Student: A tyrosine on a loop stands out in this site, with several binder side chains gathered around it. The target is a DUF3107 domain-containing protein from Micrococcaceae.

Its sequence is: MIKRHSDLVLEITAHDPHTIESDLNTAVDIARQHAILEGRHGILVTQHGYTSYTVAVSRDVPFGQTHERRELGPSAG

The starting minibinder, 83 residues long, is: NSHKIMSQLIELAIKIIQAIRANMMIEDVQEEIAELEGEGESKEVERELKEAKIFLKDAEELRKEKAAEYAEAKRLYEALLAQ

A model of the two together, with the target as the first chain:
């Protein structure tokens, strides 16, 4: 499942790795198209847990790059 | 044919990324399993552990699929270079 917010942040939650892979690929494509139109920032994929991810256009990532980062999932925080 | 070679290079790069991501899913859920096994026993921990182990099995199958896709993409790229 992909959920969009008012800023370009796409949320992926699924219990199946095949669905996560498909949704992440779709979300990165959407975010890349948006980032190209803005021409300012790159893509950040954040893992919040093994079933929960976000894909965002992020000012912390140089334009033309995609970074992946993992947060501490079990602390929920 | 530089157009075909470039297209296949892009495909190969995509398959590399997908294979890396499948490995990361496995690593992330393995860390979750280790953390859950270190917690005190409760019905909620047992349920979460069962779900995480099912996910791990499915992620390992996904890794096999992505490795096969990468190997095929690499084979096609090498065949184009041999022409």
């Amino acid at each position: 499942m992909i959920k969009r917010h008012s800023d370009l942040v796409l949320e992926i939650t699924a219990h199946d790795p095949h669905t996560i892979e498909s949704d992440l690929n779709t979300a990165v494509d959407i975010a890349r198209q948006h980032a190209i139109l803005e021409g300012r920032h790159g893509i950040l994929v954040t893992q919040h847990g093994y079933t929960s991810y976000t894909v965002a256009v992020s000012r912390d990532v140089p334009f033309g790059q995609t970074h992946e980062r993992r947060e501490l999932g079990p602390s929920a925080g | 044919n530089s157009h075909k070679i470039m297209s296949q290079l892009i495909e190969l790069a995509i398959k590399i990324i997908q294979a890396i991501r499948a490995n990361m899913m496995i690593e992330d859920v393995q860390e979750e399993i280790a953390e859950l096994e270190g917690e005190g026993e409760s019905k909620e921990v047992e349920r979460e552990l069962k779900e995480a182990k099912i996910f791990l099995k499915d992620a390992e199958e996904l890794r096999k699929e992505k490795a096969a896709e990468y190997a095929e993409a690499k084979r096609l790229y090498e065949a184009l270079l041999a022409q």

How do the two fit together?

Tutor: Every structure and binding outcome here is a computed prediction, with no measurement behind it. That tyrosine is the target's Tyr50. It meets Asp28, Val29 and Glu32 from the binder's first helix, and Ala52 and Phe55 from its second. Nearby, a target helix presents Pro17, His18, Ile20 and Glu21, while the target's strands offer Gln47, Glu68 and Arg70 to the binder's first helix.

Student: What does Glu31Tyr, in the binder's first helix, do?

Tutor: It is predicted to boost binding over the start. The glutamate forms a salt bridge with the target's Arg70, whereas the tyrosine lies against the target's loop at Gly73 and Pro74. A flat ring can rest well on glycine and proline, which may make up for the lost charge pair in this design. The mutant becomes the running best.

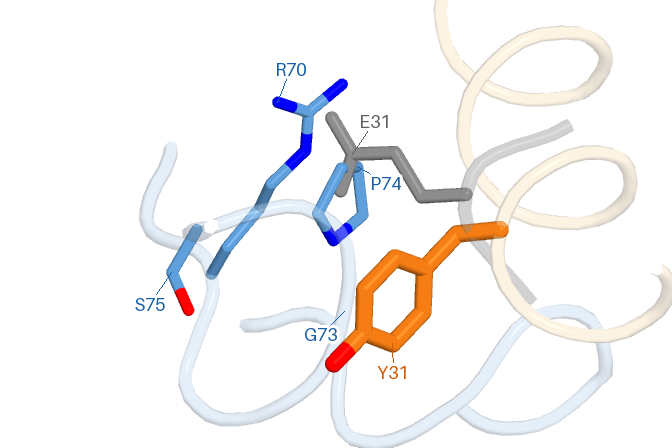
Glu31Tyr is shown with the old side chain in gray, the new one in orange, and the target's Arg70, Gly73, Pro74 and Ser75 in blue. The close-ups each come from a single predicted structure, whose polar contacts are dashed; some don't hold up in repeat predictions, and the text doesn't count them.

Student: And Asp28Gly, a turn earlier in that helix?

Tutor: This mutation is predicted to boost binding greatly, and it is carried forward. The aspartate hydrogen-bonds to the target's Gln47, leans on its Tyr50 and pairs with its Arg70. Glycine only grazes the target's Gln47, Tyr50 and Leu72. Elsewhere, although some contacts drop away, the binder's Met24 gains a backbone hydrogen bond with the target's Gln47, and binder Tyr31 reaches target Leu72. Removing the side chain probably lets the helix settle more snugly.

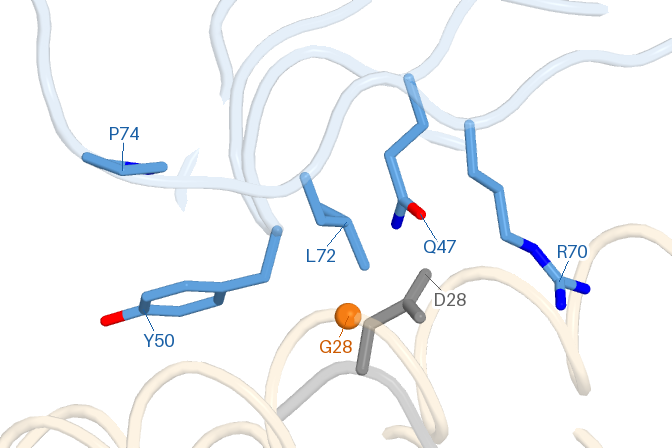
Asp28Gly is shown among the target's Gln47, Tyr50, Arg70, Leu72 and Pro74.

Student: How does Asp58Asn fare, in the second helix?

Tutor: Predicted binding is essentially unchanged, so the running best keeps aspartate. Both side chains rest on the target's Pro17. They are similar in shape, and that contact appears not to depend on charge.

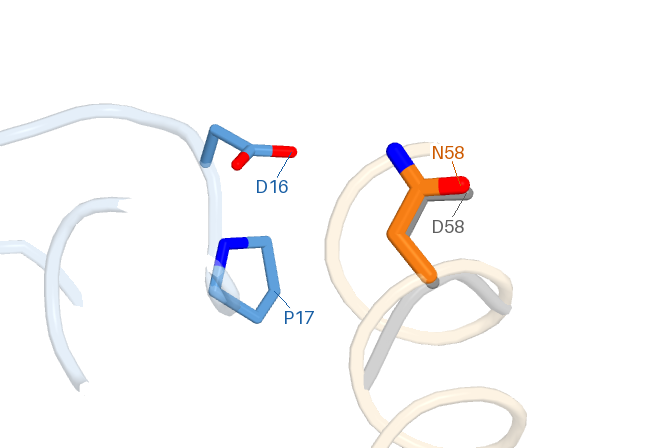
Asp58Asn appears beside the target's Asp16 and Pro17.

Student: What about Ile17Gly, in the first helix?

Tutor: A boost to binding is predicted, making this the running best. The isoleucine has no consistent contact with the target, and the glycine merely brushes the target's Glu68. Its neighbours gain more: binder Gln18 now touches and hydrogen-bonds to target Asn25, and binder Ile20 meets target Glu68. Glycine usually costs a helix some stability, so the benefit may come indirectly, through a small shift in how this stretch sits.

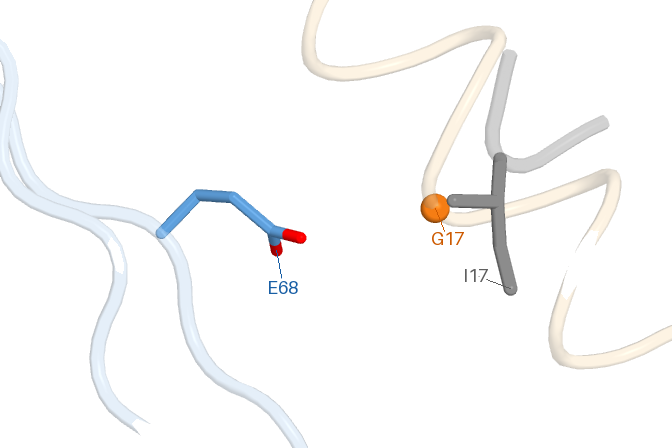
Ile17Gly is drawn with the target's Glu68.

Student: What happens with Tyr31His?

Tutor: Modelled binding stays about level, and tyrosine is retained. In the running best it covers the target's Leu72 and Gly73. The smaller histidine ring keeps only the Leu72 contact, which suggests that the extra reach adds little.

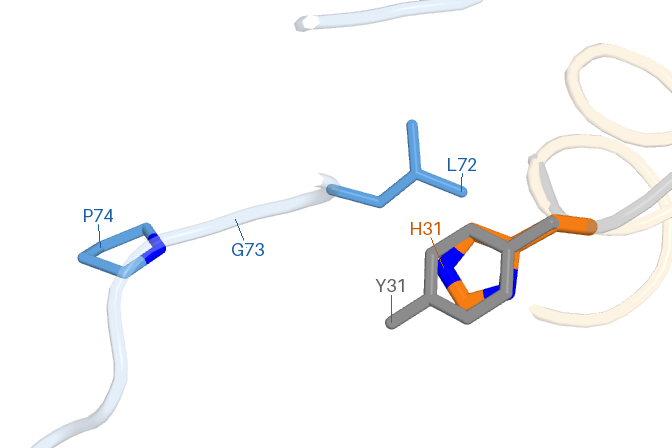
Tyr31His is shown by the target's Leu72, Gly73 and Pro74.

Student: And Tyr31Glu, which restores the starting residue?

Tutor: No real change in binding is predicted, so Tyr31 stays. Glutamate gives up the target's Leu72 and Gly73 and recovers the salt bridge with its Arg70. Tyrosine is favored in the starting design, yet with both new glycines present the two options come out alike. The value of a mutation can depend on the rest of the binder.

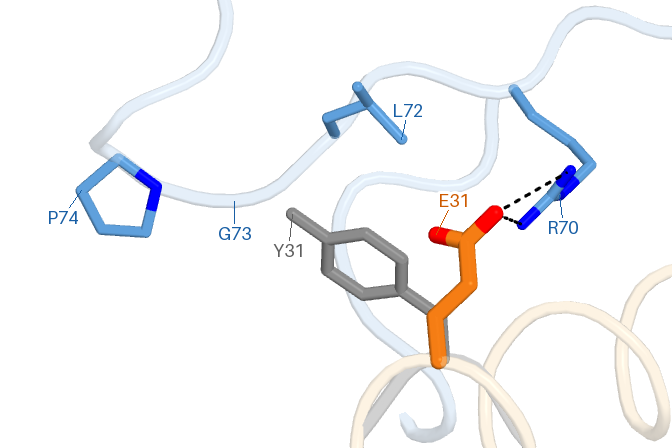
Tyr31Glu appears with the target's Arg70, Leu72, Gly73 and Pro74.

Student: What does Phe55Ala do in the second helix?

Tutor: It is predicted to diminish binding sharply and is not kept. The phenylalanine spans the target's His15, Asp16, Pro17 and Ile20 on one side and its Tyr50 and Thr51 on the other. With alanine, the binder cannot be placed reliably on the target. A methyl group presumably leaves most of that space empty.

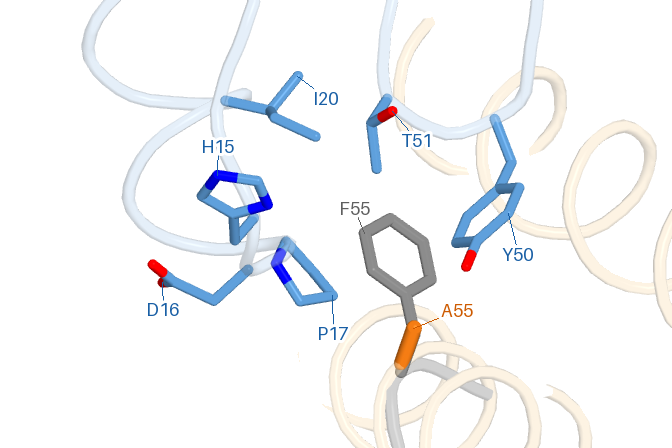
Phe55Ala is laid onto the earlier design's pose, with the target's His15, Asp16, Pro17, Ile20, Tyr50 and Thr51.

Student: How about Val29Tyr, in the first helix?

Tutor: Binding is predicted to diminish steeply, so valine remains. It sits against the target's Tyr50, while the mutant has no dependable bound arrangement from which to read contacts. A likely explanation is that a space suited to a compact hydrophobic side chain cannot take a large ring.

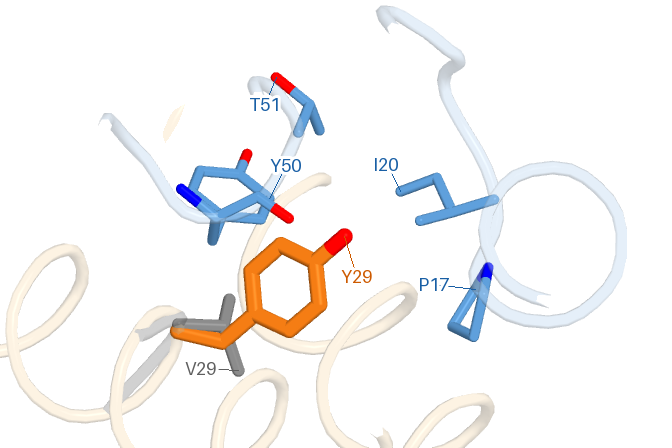
Val29Tyr is overlaid on the earlier design's pose, near the target's Pro17, Ile20, Tyr50 and Thr51.

Student: And Gly28Leu, next door?

Tutor: That is predicted to diminish binding by a wide margin, and glycine stays. Where glycine skims the surface, leucine presses on the target's Gln47, Tyr50, Tyr53, Arg70 and Leu72. However, binder Met24 loses its backbone hydrogen bond with target Gln47, binder Ile20 leaves target Glu68, and binder Arg21 shifts from target Val45 toward Leu24 and Asn25. Both aspartate and leucine touch more than glycine does and fare much worse, so a side chain here seems to prop the helix out of position.

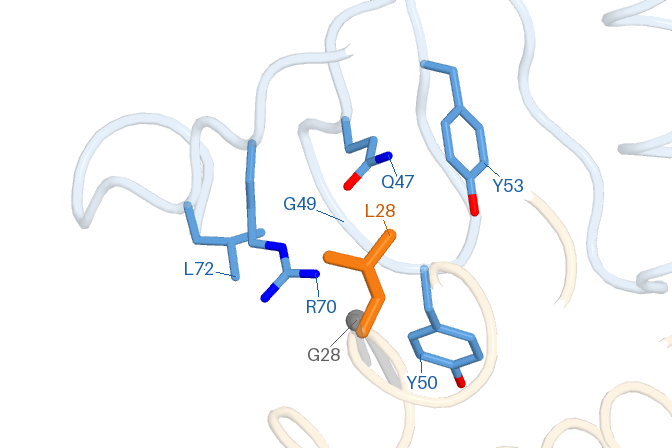
Gly28Leu is shown among the target's Gln47, Gly49, Tyr50, Tyr53, Arg70 and Leu72.

Student: What comes of Ile14Asp, earlier in the first helix?

Tutor: The prediction is for much the same binding, and the mutation is not adopted. Isoleucine makes glancing contact with the target's Arg32, and aspartate forms a salt bridge with it. Meanwhile, binder Gln18 loses its hydrogen bond to target Asn25. The changes may offset each other, or a charge pair at the rim may be worth little in competition with water.

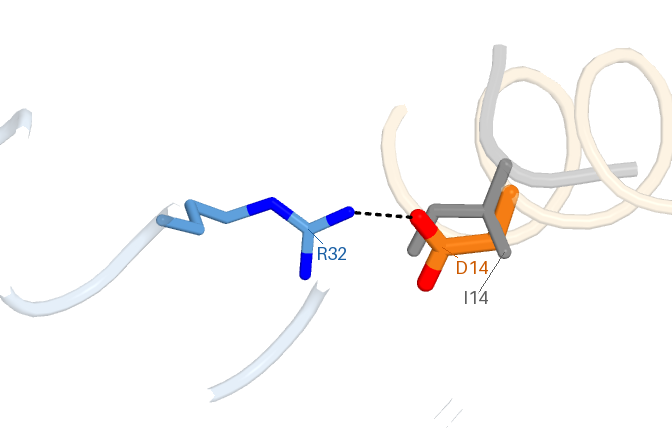
Ile14Asp is drawn beside the target's Arg32.

Student: What about Ile20Val in the same binder helix?

Tutor: It leaves predicted binding about where it is, so isoleucine is kept. Both residues lie against the target's Glu68. Valine is one carbon smaller, and that carbon seems dispensable here.

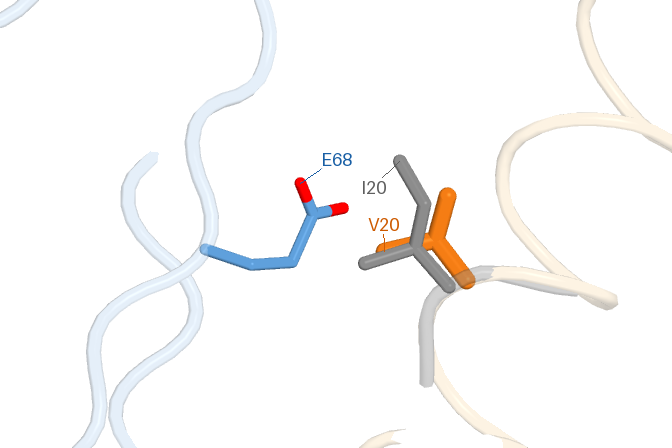
The binder's Ile20Val appears with the target's Glu68.

Student: And Met25Leu, further along?

Tutor: Expected binding holds steady, and the running best keeps methionine. That side chain contacts the target's Pro17, Ile20 and Glu21. Leucine holds on to the first two and trades Glu21 for the target's Tyr53. Either hydrophobic residue appears able to cover this largely nonpolar patch.

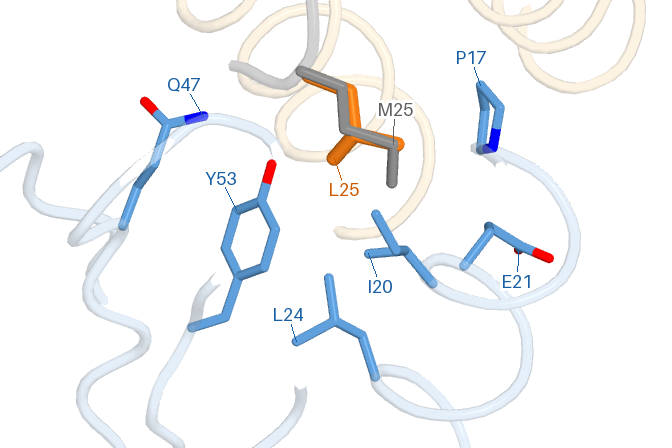
Met25Leu is shown with the target's Pro17, Ile20, Glu21, Leu24, Gln47 and Tyr53.

Student: How does Ile14Leu compare with the running best?

Tutor: The two are about even in predicted binding, so isoleucine stays. Leucine, like isoleucine, scarcely reaches the target's Arg32. Since aspartate also makes no clear difference, this position probably contributes little.

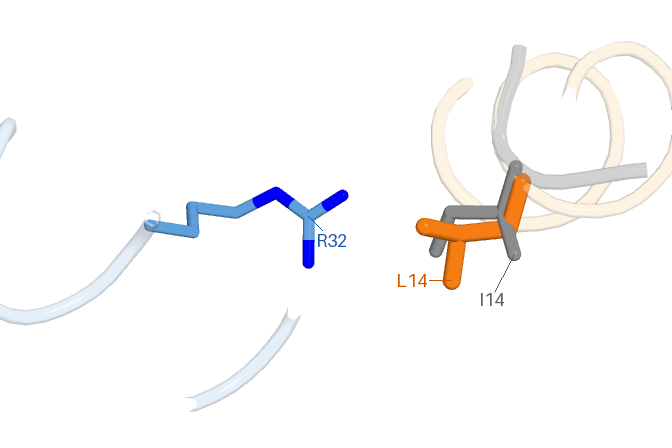
Ile14Leu is drawn next to the target's Arg32.

Student: What does Arg21Phe do, in the middle of the first helix?

Tutor: Its predicted effect on binding is neutral, and it is not carried forward. The arginine lies along the target's Val45 and Glu68, forming a salt bridge with the latter. Phenylalanine instead meets the target's Leu24 and Val45, and the hydrogen bond from binder Gln18 to target Asn25 disappears. Nonpolar contact may roughly repay the lost polar interactions.

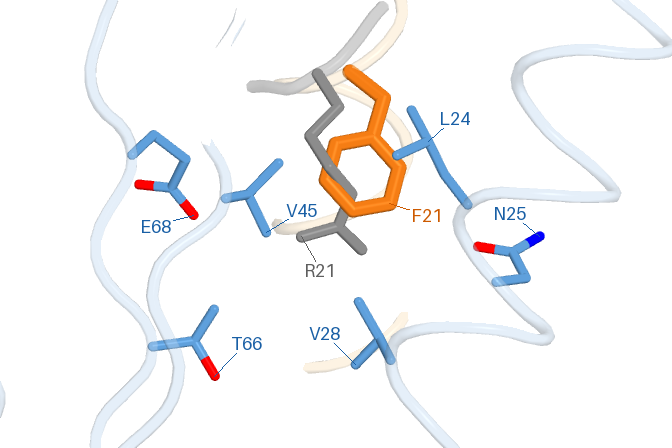
Arg21Phe appears among the target's Leu24, Asn25, Val28, Val45, Thr66 and Glu68.

Student: And Phe55Leu, in the second helix?

Tutor: This mutation is predicted to diminish binding severely, so phenylalanine remains. The ring fits between the target's Pro17 region and its Tyr50 loop, but leucine, like alanine, yields no trustworthy placement of the binder. Being hydrophobic is apparently not enough, and the ring's size and flat shape probably matter.

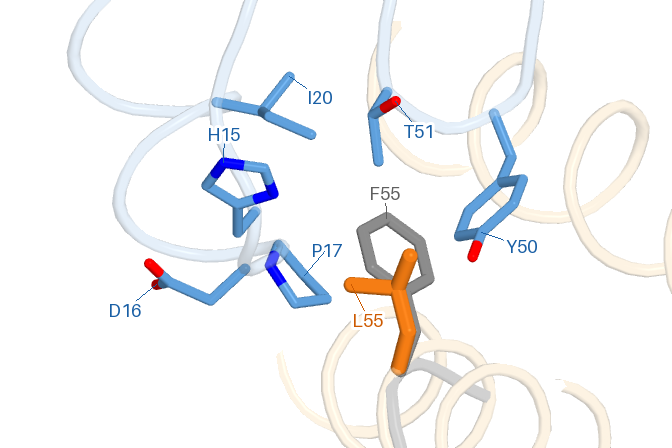
Phe55Leu is laid onto the earlier design's pose, beside the target's His15, Asp16, Pro17, Ile20, Tyr50 and Thr51.

Student: What about Ala52Phe, a turn away?

Tutor: Computed binding hardly moves, and alanine is retained. It only just reaches the target's Tyr50, whereas phenylalanine makes fuller contact with that ring. The contacts do not explain why this brings no gain.

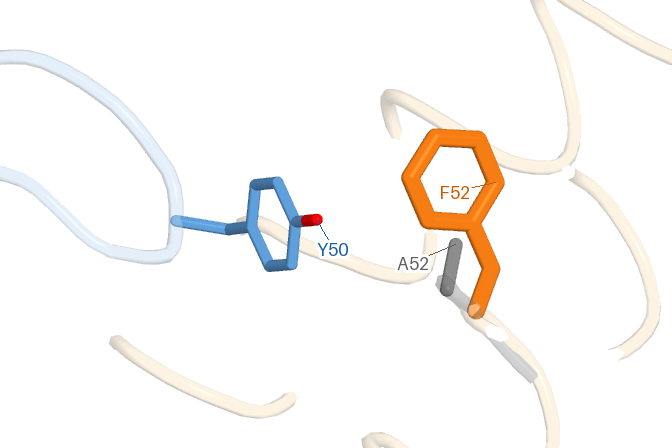
Ala52Phe is shown with the target's Tyr50.

Student: How does Asp58Glu fare?

Tutor: Binding is predicted to be about the same, leaving the running best as it is. Glutamate keeps the aspartate's contact with the target's Pro17 but brings its negative charge near the target's Asp16. Any repulsion seems minor, given that aspartate, asparagine and glutamate all perform alike.

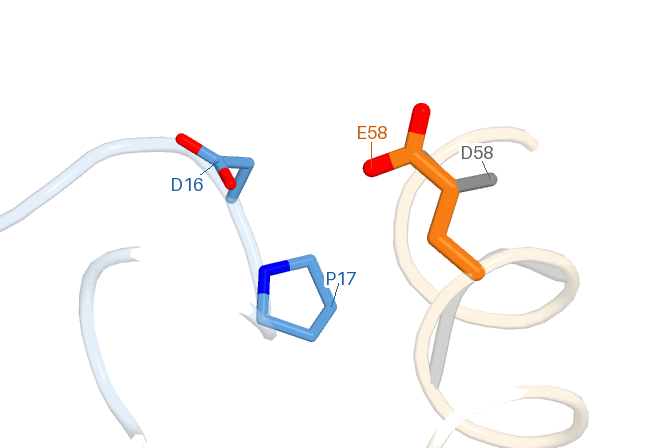
Asp58Glu is drawn with the target's Asp16 and Pro17.

Student: Which design is best overall?

Tutor: The one combining Ile17Gly, Asp28Gly and Glu31Tyr, which together are predicted to boost binding greatly over the start. Its interface is modelled with confidence.

Its sequence is: NSHKIMSQLIELAIKIGQAIRANMMIEGVQYEIAELEGEGESKEVERELKEAKIFLKDAEELRKEKAAEYAEAKRLYEALLAQ

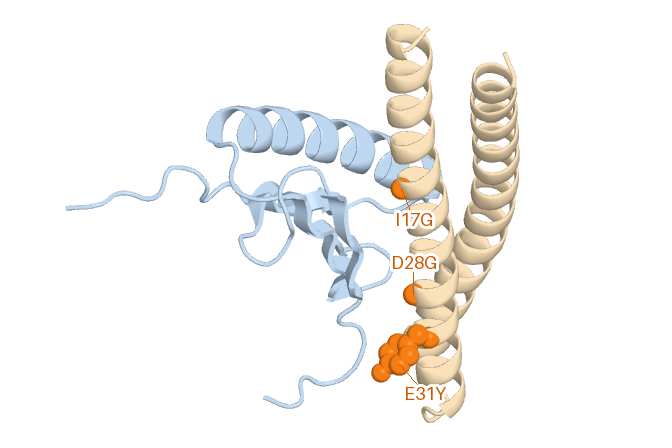
The whole final complex is shown with the target in pale blue, the binder in pale orange, and the changes Ile17Gly, Asp28Gly and Glu31Tyr as orange spheres.

Student: So what does this target want from a binder?

Tutor: The predictions favor a close fit around the target's Tyr50 and Pro17. On the binder, that means phenylalanine at 55 to span the two regions, a compact valine at 29, and glycine at 28, where the first helix passes the target's Gln47. Methionine or leucine at binder position 25 covers the adjoining nonpolar patch. Glycine is also favored at binder position 17, apparently through its neighbours' contacts. Tyrosine at 31 helps the starting design, though histidine or glutamate does as well once the glycines are in place.

Binder positions 14, 20, 21, 52 and 58 tolerate the mutations tried, and an added salt bridge or ring there brings no clear gain in predicted binding. What the predictions advise against is replacing the ring at 55 with a smaller aliphatic side chain, putting a bulky ring at 29, or filling the space at 28, even with a residue that makes more contacts of its own.